# Designing a nanobody against a PepSY domain-containing protein

The target is a PepSY domain-containing protein from Alphaproteobacteria, possibly just one domain of it.

Target sequence: MLRLATMLALVASPGLALLSPYYDSAEKITTILQDSAVAAALRQAPIGAVSNTDSFPDGADEWTVRTQDCDLVLRLNAVAPEGTGKITYSVEISTHCP

The binding site spans strands and loops within target residues 51–73 and 94–98. The binder is a 123-residue nanobody.

Starting design: QVQLVESGGGLAKPGGSLRLSCVATGTIRRIYTMGWYRQAPGKDRELVAEIQILGTIRYADSVKGRFTISRDDAKNAVYLQMSDLKSEDTAVYYCNIKALLRDDTGGLLNEYWGQGTRVTVSS

Predicted complex (target, then binder):
């Protein structure tokens, strides 16, 4: 079955192994701060904090971006590359700012 | 499933105080927003107060300085301390939460409402 070969290929992917935990977290934070939907949801207000507030069984992270008037909650999903390449992240906004 | 149990409503005189409580029970992974809304006869439901996941609070202008919202995450509870009550505070007060259930895998939060507790302020 091709599924075992797919699992071994995922284990052989060097994406997470290429970045230290410090730089991996920096990549996640950078993705969040550069996302245009996040900026729009926060109405471009000054950012007070960026926090990793939960982790999910499927490997996704929850992050919260705090401004003076809003705790914007979002989910950050790892996106495996097709073929060779590094893991990227996609942002899914969970709450809205009033 | 989630159930919200509200308490603390009733009759008060102008200038008096009441404390509303709401406890959420069920298969909750995380409560993101907890709040109180109210609806007076013939009016639309309006936000009274909400408290967000990192503690950011919003109040309706009409209650600022008189009402205080707080939450207790260990009990999945939200409270509304109402002081200096006025006749215009007379309404049915509804607890509201936005939460992720233990089995939810999507990005959208579920919204839950209590049945409401009546507050009457009259001389």
């Amino acid at each position: 079955m091709l599924r075992l070969a797919t699992m071994l290929a995922l284990v052989a992917s060097p994406g997470l192994a290429l970045l230290s935990p410090y730089y991996d977290s920096a990549e996640k934070i950078t993705t969040i701060l550069q996302d245009s939907a996040v900026a729009a949801a926060l109405r471009q207000a000054p950012i007070g904090a960026v926090s990793n507030t939960d982790s999910f069984p499927d490997g996704a992270d929850e992050w919260t971006v705090r401004t003076q008037d809003c705790d914007l909650v979002l989910r950050l999903n790892a996106v495996a590359p097709e073929g060779t390449g590094k893991i990227t992240y996609s942002v899914e906004i969970s709450t809205h700012c009033p | 499933q989630v159930q919200l149990v509200e308490s603390g409503g009733g009759l008060a005189k102008p200038g008096g105080s009441l404390r509303l409580s709401c406890v959420a029970t069920g298969t909750i992974r995380r409560i993101y927003t907890m709040g109180w809304y109210r609806q007076a006869p013939g009016k639309d439901r309006e936000l009274v107060a909400e408290i967000q996941i990192l503690g950011t609070i919003r109040y309706a202008d009409s209650v600022k300085g008189r009402f205080t919202i707080s939450r207790d995450d260990a009990k999945n509870a939200v409270y509304l301390q109402m002081s200096d009550l006025k006749s215009e505070d007379t309404a049915v007060y509804y607890c509201n939460i936005k939460a992720l259930l233990r089995d939810d895998t999507g990005g959208l939060l579920n919204e839950y409402w209590g049945q409401g507790t009546r507050v009457t302020v009259s001389s």

Both chains are numbered sequentially, without an antibody numbering scheme. Substitutions are always in the binder, and target residues are labelled as such. Every structure and binding verdict here is computed, not measured.

## Mutant 1: Arg58Trp

Arg58, in CDR2, rests against target Pro98. Is Arg58Trp an upgrade over the running best, so far the starting design?

Prediction: Yes, an upgrade, and it is carried forward. Tryptophan keeps the contact, binder Leu47 joins it, and binder Thr56 reaches target Cys70. A flat aromatic face probably suits the proline ring better than a flexible, charged chain.

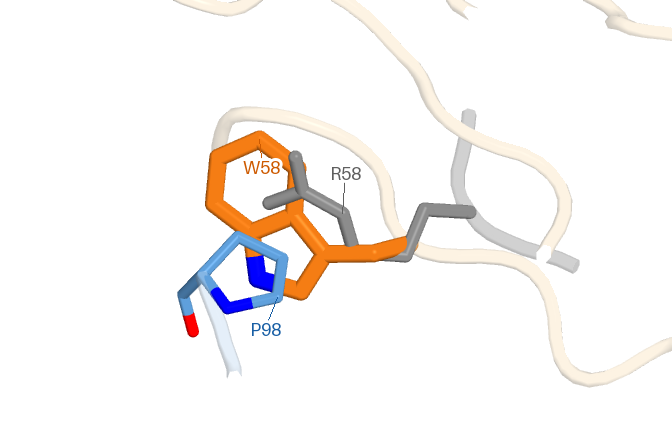
Arg58Trp beside target Pro98, with the old side chain gray, the new one orange and target residues blue. The close-ups each come from a single predicted structure, whose polar contacts are dashed; the description keeps to bonds found in a majority of the models.

## Mutant 2: Tyr32Met

Tyr32, in CDR1, hydrogen-bonds to target Glu62 and lies against it and Val73. Does Tyr32Met bind more tightly or more loosely than the running best?

Prediction: Much more loosely. Methionine touches target Val73 and Thr95 but leaves Glu62. Added contacts elsewhere apparently cannot make up for the lost ring and hydroxyl.

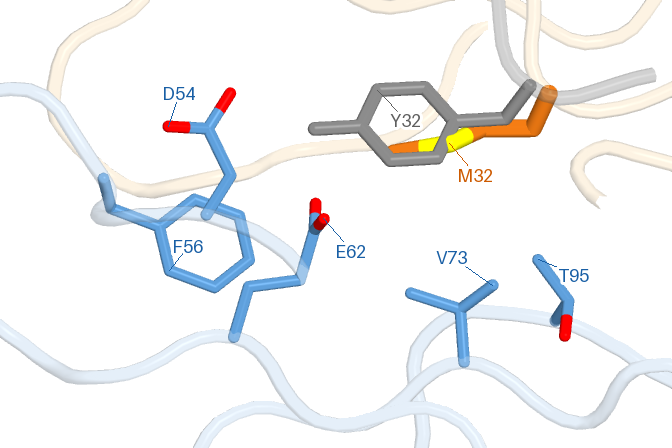
Tyr32Met with target Asp54, Phe56, Glu62, Val73 and Thr95.

## Mutant 3: Arg30Asp

Arg30, in CDR1, hydrogen-bonds to the backbone of target Thr53 and forms a salt bridge with Glu62. What is Arg30Asp likely to do to binding?

Prediction: Likely diminish it greatly. The mutant cannot be placed reliably on the target, plausibly because target Asp54 and Glu62 repel the new negative charge.

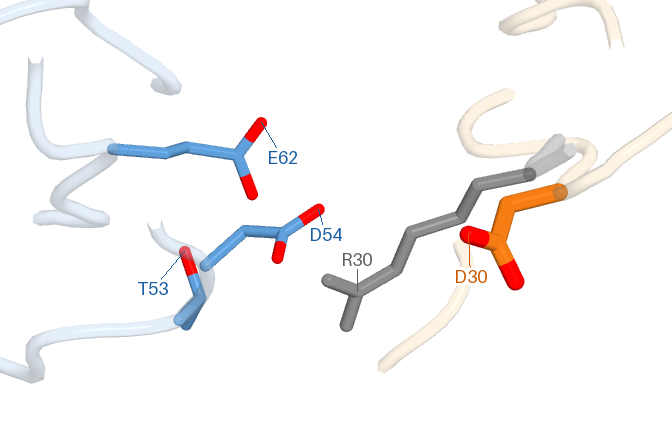
Arg30Asp laid onto the earlier pose, with target Thr53, Asp54 and Glu62.

## Mutant 4: Gly106Ala

Gly106, in CDR3, only grazes target Arg75. Does Gly106Ala improve, impair or maintain binding?

Prediction: It likely impairs it. Alanine's backbone gains a hydrogen bond to target Arg75, and binder Tyr32 reaches target Thr95, so the contacts do not explain the decline.

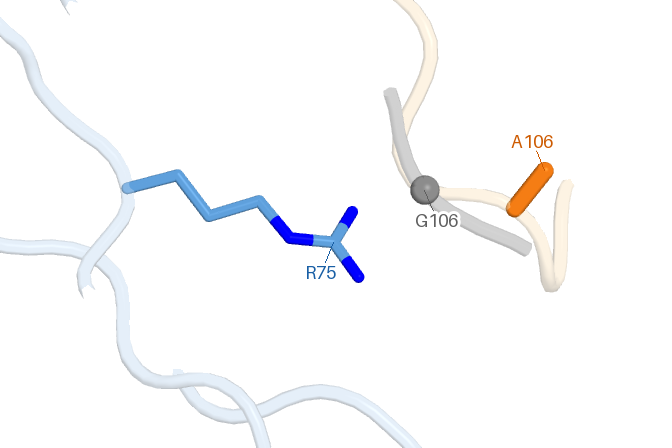
Gly106Ala beside target Arg75.

## Mutant 5: Arg29Gly

Arg29, in CDR1, forms a salt bridge with target Asp54, hydrogen-bonds to the Ser55 backbone and leans on Phe56. Is Arg29Gly a help, a hindrance or neither?

Prediction: Neither, really, and Arg29 stays. Glycine loses all these contacts, but others may compensate: binder Arg30 meets target Asp54, and binder Gln52 bonds to the backbone of target Asp69.

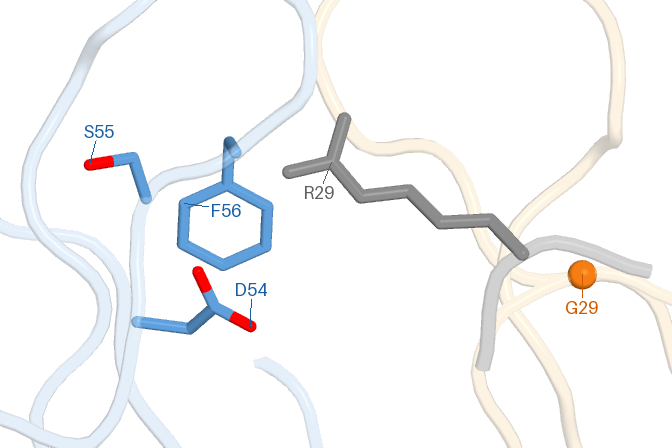
Arg29Gly with target Asp54, Ser55 and Phe56.

## Mutant 6: Thr105Ala

Thr105, in CDR3, just brushes target Arg75. Is Thr105Ala an upgrade over the running best?

Prediction: No, a sideways move, and Thr105 stays. Alanine makes no lasting contact, and threonine probably had little to lose.

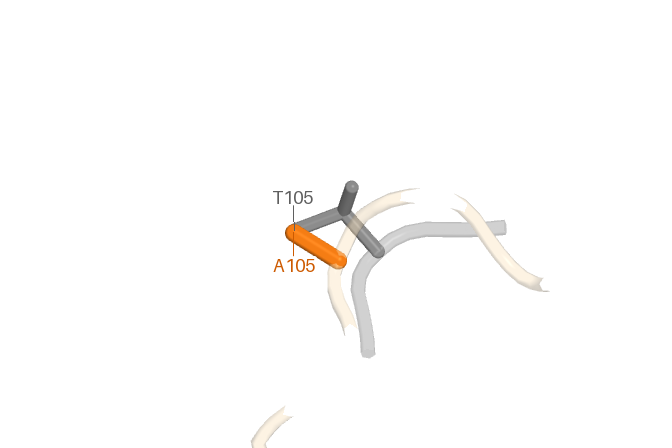
Thr105Ala, with no target residue close enough to draw.

## Mutant 7: Leu100Ile

Leu100, in CDR3, sits against target Phe56. Does Leu100Ile bind more tightly or more loosely?

Prediction: Neither; it binds about as well and is not adopted. Isoleucine keeps the same contact, which seems indifferent to where the side chain branches.

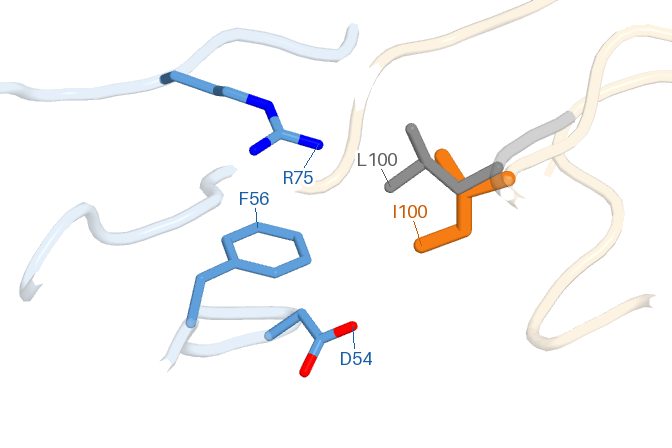
Leu100Ile with target Asp54, Phe56 and Arg75.

## Mutant 8: Glu50Tyr/Gly55Trp/Trp58Tyr

In CDR2, Glu50 grazes target Pro98, Trp58 rests on it, and the Gly55 backbone hydrogen-bonds to target Asp71. What are these three substitutions likely to do?

Prediction: Likely diminish binding sharply. Tyr50 settles against target Pro98 while Tyr58 and binder Leu47 pull away. Trp55 keeps its backbone bond, but binder Leu54 loses one to target Arg66. The added bulk may distort the loop, though no single substitution can be blamed.

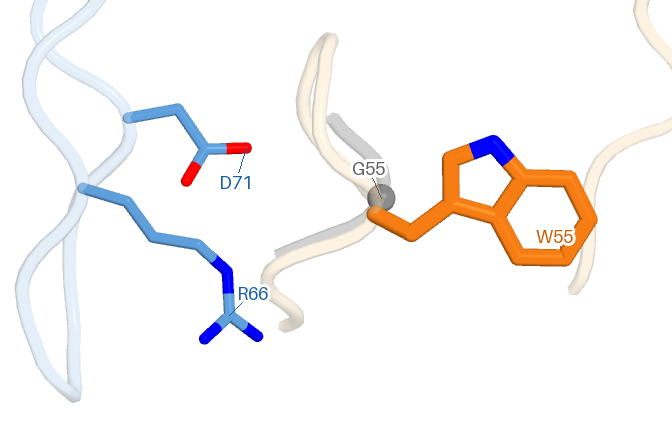
Gly55Trp with target Arg66 and Asp71.

## Mutant 9: Gln52Asp/Gly55Gln/Lys98Asp

Gln52, in CDR2, lies against target Cys70 and Asp71 and hydrogen-bonds to the latter's backbone. Gly55 also bonds to target Asp71, and CDR3's Lys98 skims target His96. Does this combination improve, impair or maintain binding?

Prediction: It likely impairs it severely. No dependable binding arrangement emerges. Adding aspartates against an acidic site is a plausible cause, but Gln55 could also contribute.

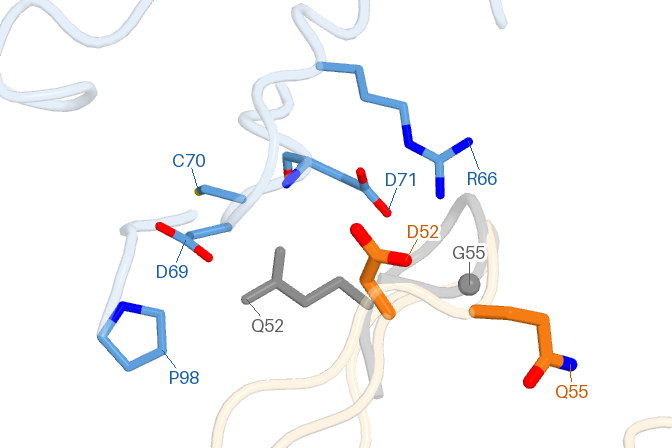
Gln52Asp/Gly55Gln laid onto the earlier pose, with target Arg66, Asp69, Cys70, Asp71 and Pro98.

## Mutant 10: Thr56Glu

Thr56, in CDR2, hydrogen-bonds to target Arg66 and Asp71, also bonds to Asp71 through its backbone, and touches Asp69 and Cys70. Is Thr56Glu a help, a hindrance or neither?

Prediction: A major hindrance. How this mutant would dock is uncertain. Glutamate is probably too long for a spot that fits a small hydroxyl, and it brings negative charge close to target Asp69 and Asp71.

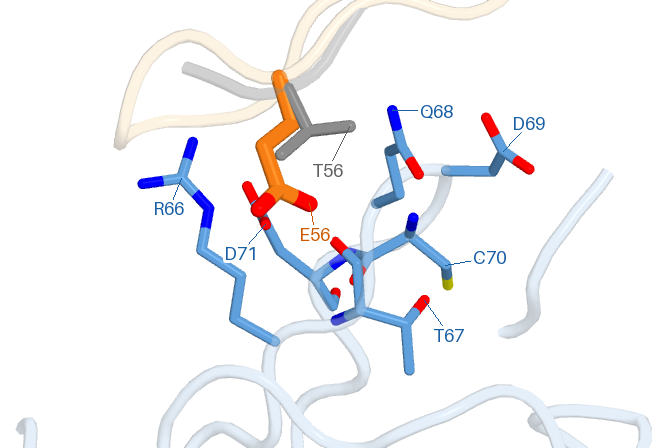
Thr56Glu laid onto the earlier pose, with target Arg66 through Asp71.

## Mutant 11: Arg30Lys

Arg30 engages the backbone of target Thr53 and the charge of Glu62. Is Arg30Lys an upgrade over the running best?

Prediction: Yes, and it becomes the running best. Lysine keeps both interactions and adds a salt bridge to target Asp54. Its compact charged tip may fit between the acids more easily.

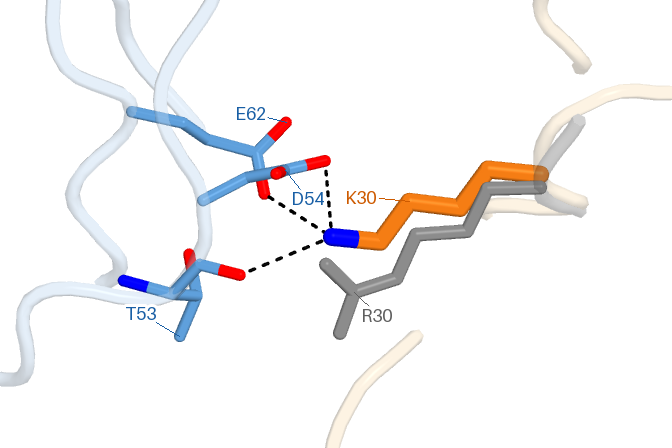
Arg30Lys with target Thr53, Asp54 and Glu62.

## Mutant 12: Trp58Phe

Trp58 covers target Pro98. Does Trp58Phe bind more tightly or more loosely?

Prediction: About as tightly, and Trp58 stays. Phenylalanine keeps the contact, suggesting that a single aromatic ring is enough here.

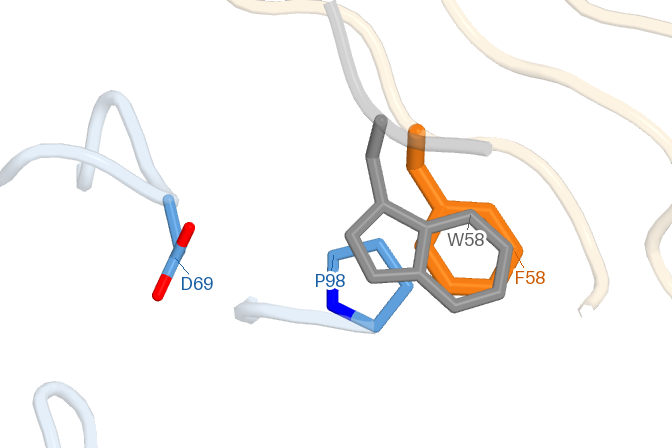
Trp58Phe with target Asp69 and Pro98.

## Mutant 13: Leu100Lys

Leu100 makes a nonpolar contact with target Phe56. What is Leu100Lys likely to do to binding?

Prediction: Likely enhance it, so it is carried forward. Lysine only brushes target Phe56 and Glu62, while the backbone of binder Gly107 gains a hydrogen bond to target Ser94. Positive charge near the acidic patch may help, although this model shows no salt bridge from Lys100.

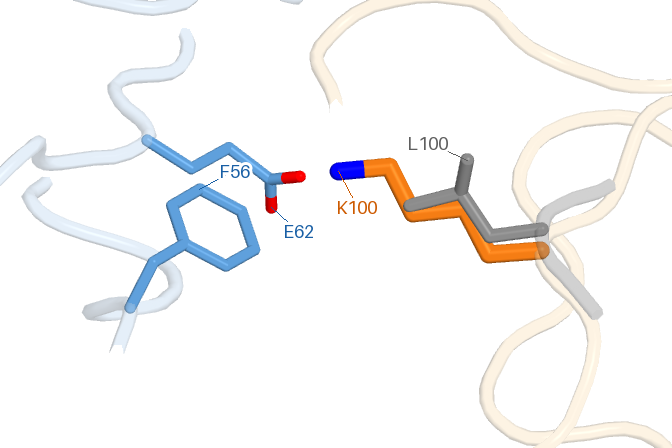
Leu100Lys with target Phe56 and Glu62.

## Mutant 14: Thr33Arg/Lys98Leu/Gly106Arg

Neither Thr33, in CDR1, nor Lys98 holds a persistent contact, and Gly106 skims target Phe56 and Arg75. Does this combination improve, impair or maintain binding?

Prediction: It likely improves it, and all three are kept. The new residues touch the target only lightly: Arg33 at His96, Leu98 at Thr95, and Arg106 at Phe56 and Pro57.

Elsewhere, binder Tyr32 gains a hydrogen bond to target Asp54, and binder Gln52 gains one to the backbone of target Asp69. Binder Glu50 replaces Leu47 against target Pro98, and binder Lys30 loses its bridge to target Glu62. The benefit may come from this resettling and cannot be assigned to one substitution.

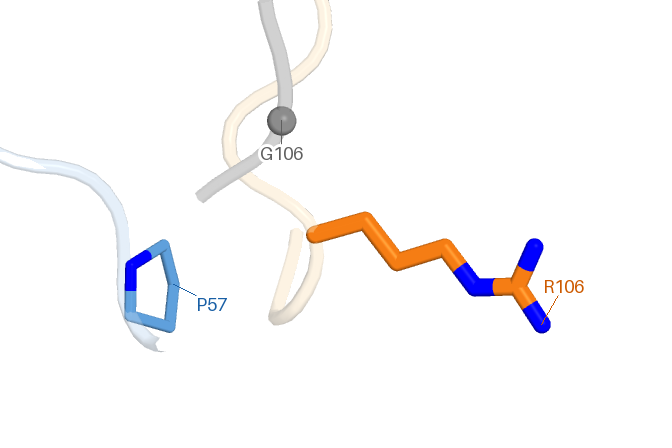
Gly106Arg near target Pro57, with the old binder laid onto the new pose.

## Mutant 15: Thr56Arg/Leu98Ile/Lys100Arg

Thr56 hydrogen-bonds to target Arg66 and Asp71, Leu98 grazes target Thr95, and Lys100 now forms salt bridges with target Asp54 and Glu62. Are these substitutions a help, a hindrance or neither?

Prediction: A large hindrance. Arg56 bonds to the backbone of target Thr67 and Gln68, but gives up threonine's side-chain bonds and approaches the like charge of target Arg66. Ile98 loses contact, and Arg100 bridges only to target Asp54. Repulsion at binder position 56 is a reasonable suspect, though it is not isolated here.

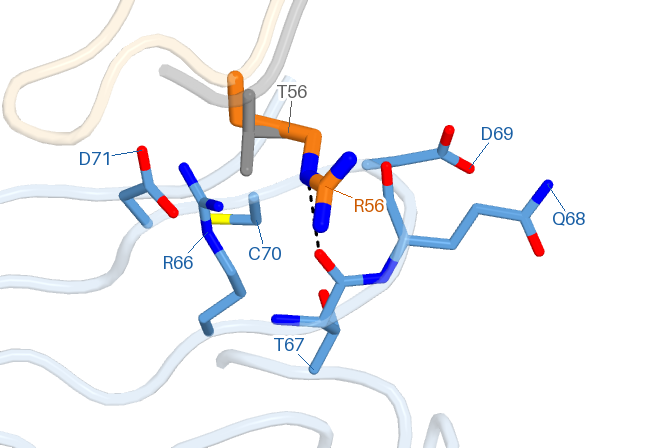
Thr56Arg with target Arg66 through Asp71.

## Mutant 16: Ile53Tyr

Ile53, in CDR2, nestles against target Thr53 and Asp71. Is Ile53Tyr an upgrade over the running best?

Prediction: No, a steep downgrade. Tyrosine touches target Thr53, Thr64 and Val73 and hydrogen-bonds to Glu62, but leaves Asp71. Binder Tyr32 also loses its bond to target Asp54. The large ring may disturb its neighbours more than its own contacts repay.

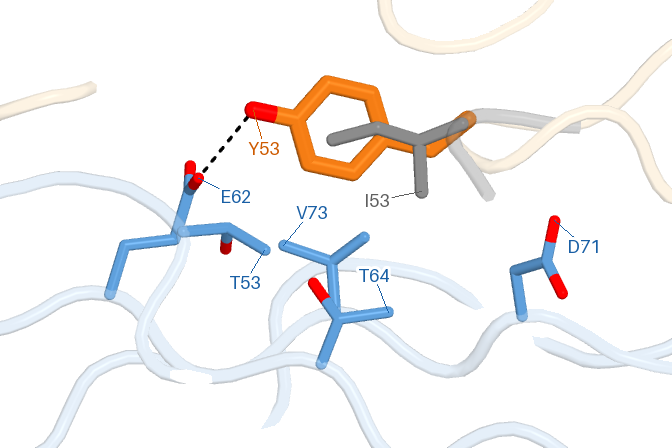
Ile53Tyr with target Thr53, Glu62, Thr64, Asp71 and Val73.

## Mutant 17: Trp58Arg

Trp58 now lies against target Asp69 as well as Pro98. Does Trp58Arg bind more tightly or more loosely?

Prediction: More loosely. Arginine touches both residues without forming a salt bridge, while binder Glu50 leaves target Pro98 and binder Thr56 leaves target Cys70. This reverses the first substitution and again suggests that an aromatic ring seats this edge better.

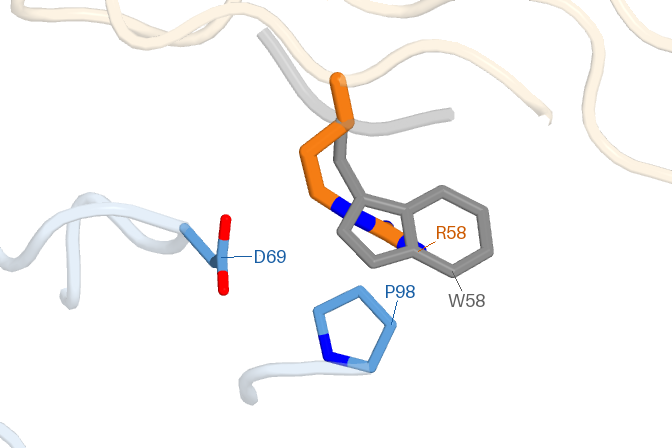
Trp58Arg with target Asp69 and Pro98.

## Mutant 18: Gln52Ile

Gln52 hydrogen-bonds to the backbone of target Asp69 and Asp71 and lies against Cys70 and Asp71. What is Gln52Ile likely to do to binding?

Prediction: Likely diminish it greatly. Isoleucine still touches target Cys70 and Asp71 but cannot make the hydrogen bonds, and binder Glu50, Ile53 and Trp58 all lose contacts. Glutamine's amide probably holds CDR2 in register with the target backbone.

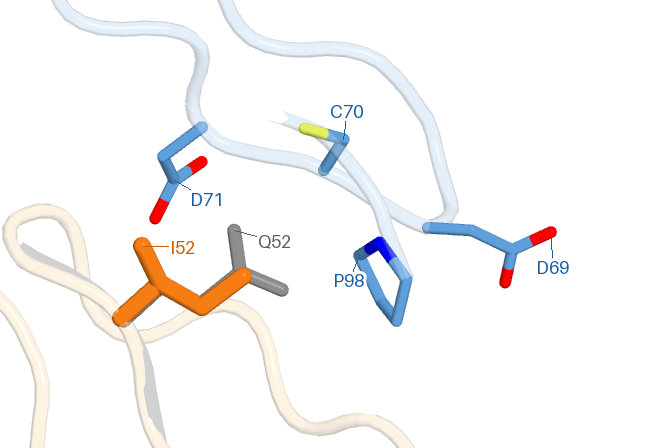
Gln52Ile with target Asp69, Cys70, Asp71 and Pro98.

## Mutant 19: Ile53Leu/Thr56Ser/Thr105Arg

Ile53 touches target Thr53 and Asp71, Thr56 bonds to target Arg66 and Asp71, and Thr105 brushes target Pro57. Does this combination improve, impair or maintain binding?

Prediction: It likely impairs it. Ser56 preserves threonine's contacts and Arg105 stays peripheral, but Leu53 leaves target Asp71. Binder Tyr32 loses its bond to target Asp54, while binder Lys30 regains salt bridges. A poorer fit at binder position 53 is possible, but the three effects cannot be separated.

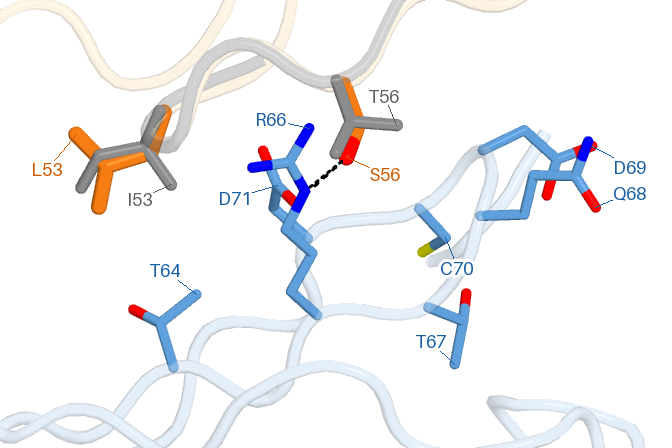
Ile53Leu/Thr56Ser with target Thr64 and Arg66 through Asp71.

## What this target wants

The best design overall is mutant 14, which carries Arg30Lys/Thr33Arg/Arg58Trp/Lys98Leu/Leu100Lys/Gly106Arg. It is predicted to bind far better than the starting design, with a confidently modelled interface.

Final design: QVQLVESGGGLAKPGGSLRLSCVATGTIRKIYRMGWYRQAPGKDRELVAEIQILGTIWYADSVKGRFTISRDDAKNAVYLQMSDLKSEDTAVYYCNILAKLRDDTRGLLNEYWGQGTRVTVSS

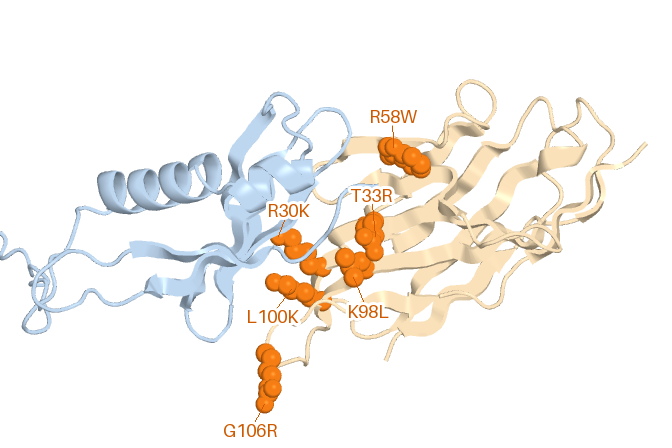
The final complex, with the target pale blue, the binder pale orange and the side chains changed from the start as orange spheres.

The predictions favor a close-fitting CDR2 along target Arg66 to Asp71. The binder needs an amide at Gln52 to bond to the target backbone, a small hydroxyl at Thr56 between target Arg66 and Asp71, and an aromatic ring, tryptophan or phenylalanine, at position 58 against target Pro98. Binder Ile53 and Leu54 add nonpolar contact, and the backbone of this loop also bonds to target Asp71.

Around target Asp54 and Glu62, the predictions favor lysines at binder positions 30 and 100, together with the ring and hydroxyl of Tyr32. Binder Arg29 and Thr105 appear more dispensable.

They disfavor acids at binder positions 30 and 56, a bulky ring at 53, and nonpolar replacements for Tyr32 or Gln52. Extra contacts alone do not ensure better predicted binding, especially when they displace existing hydrogen bonds.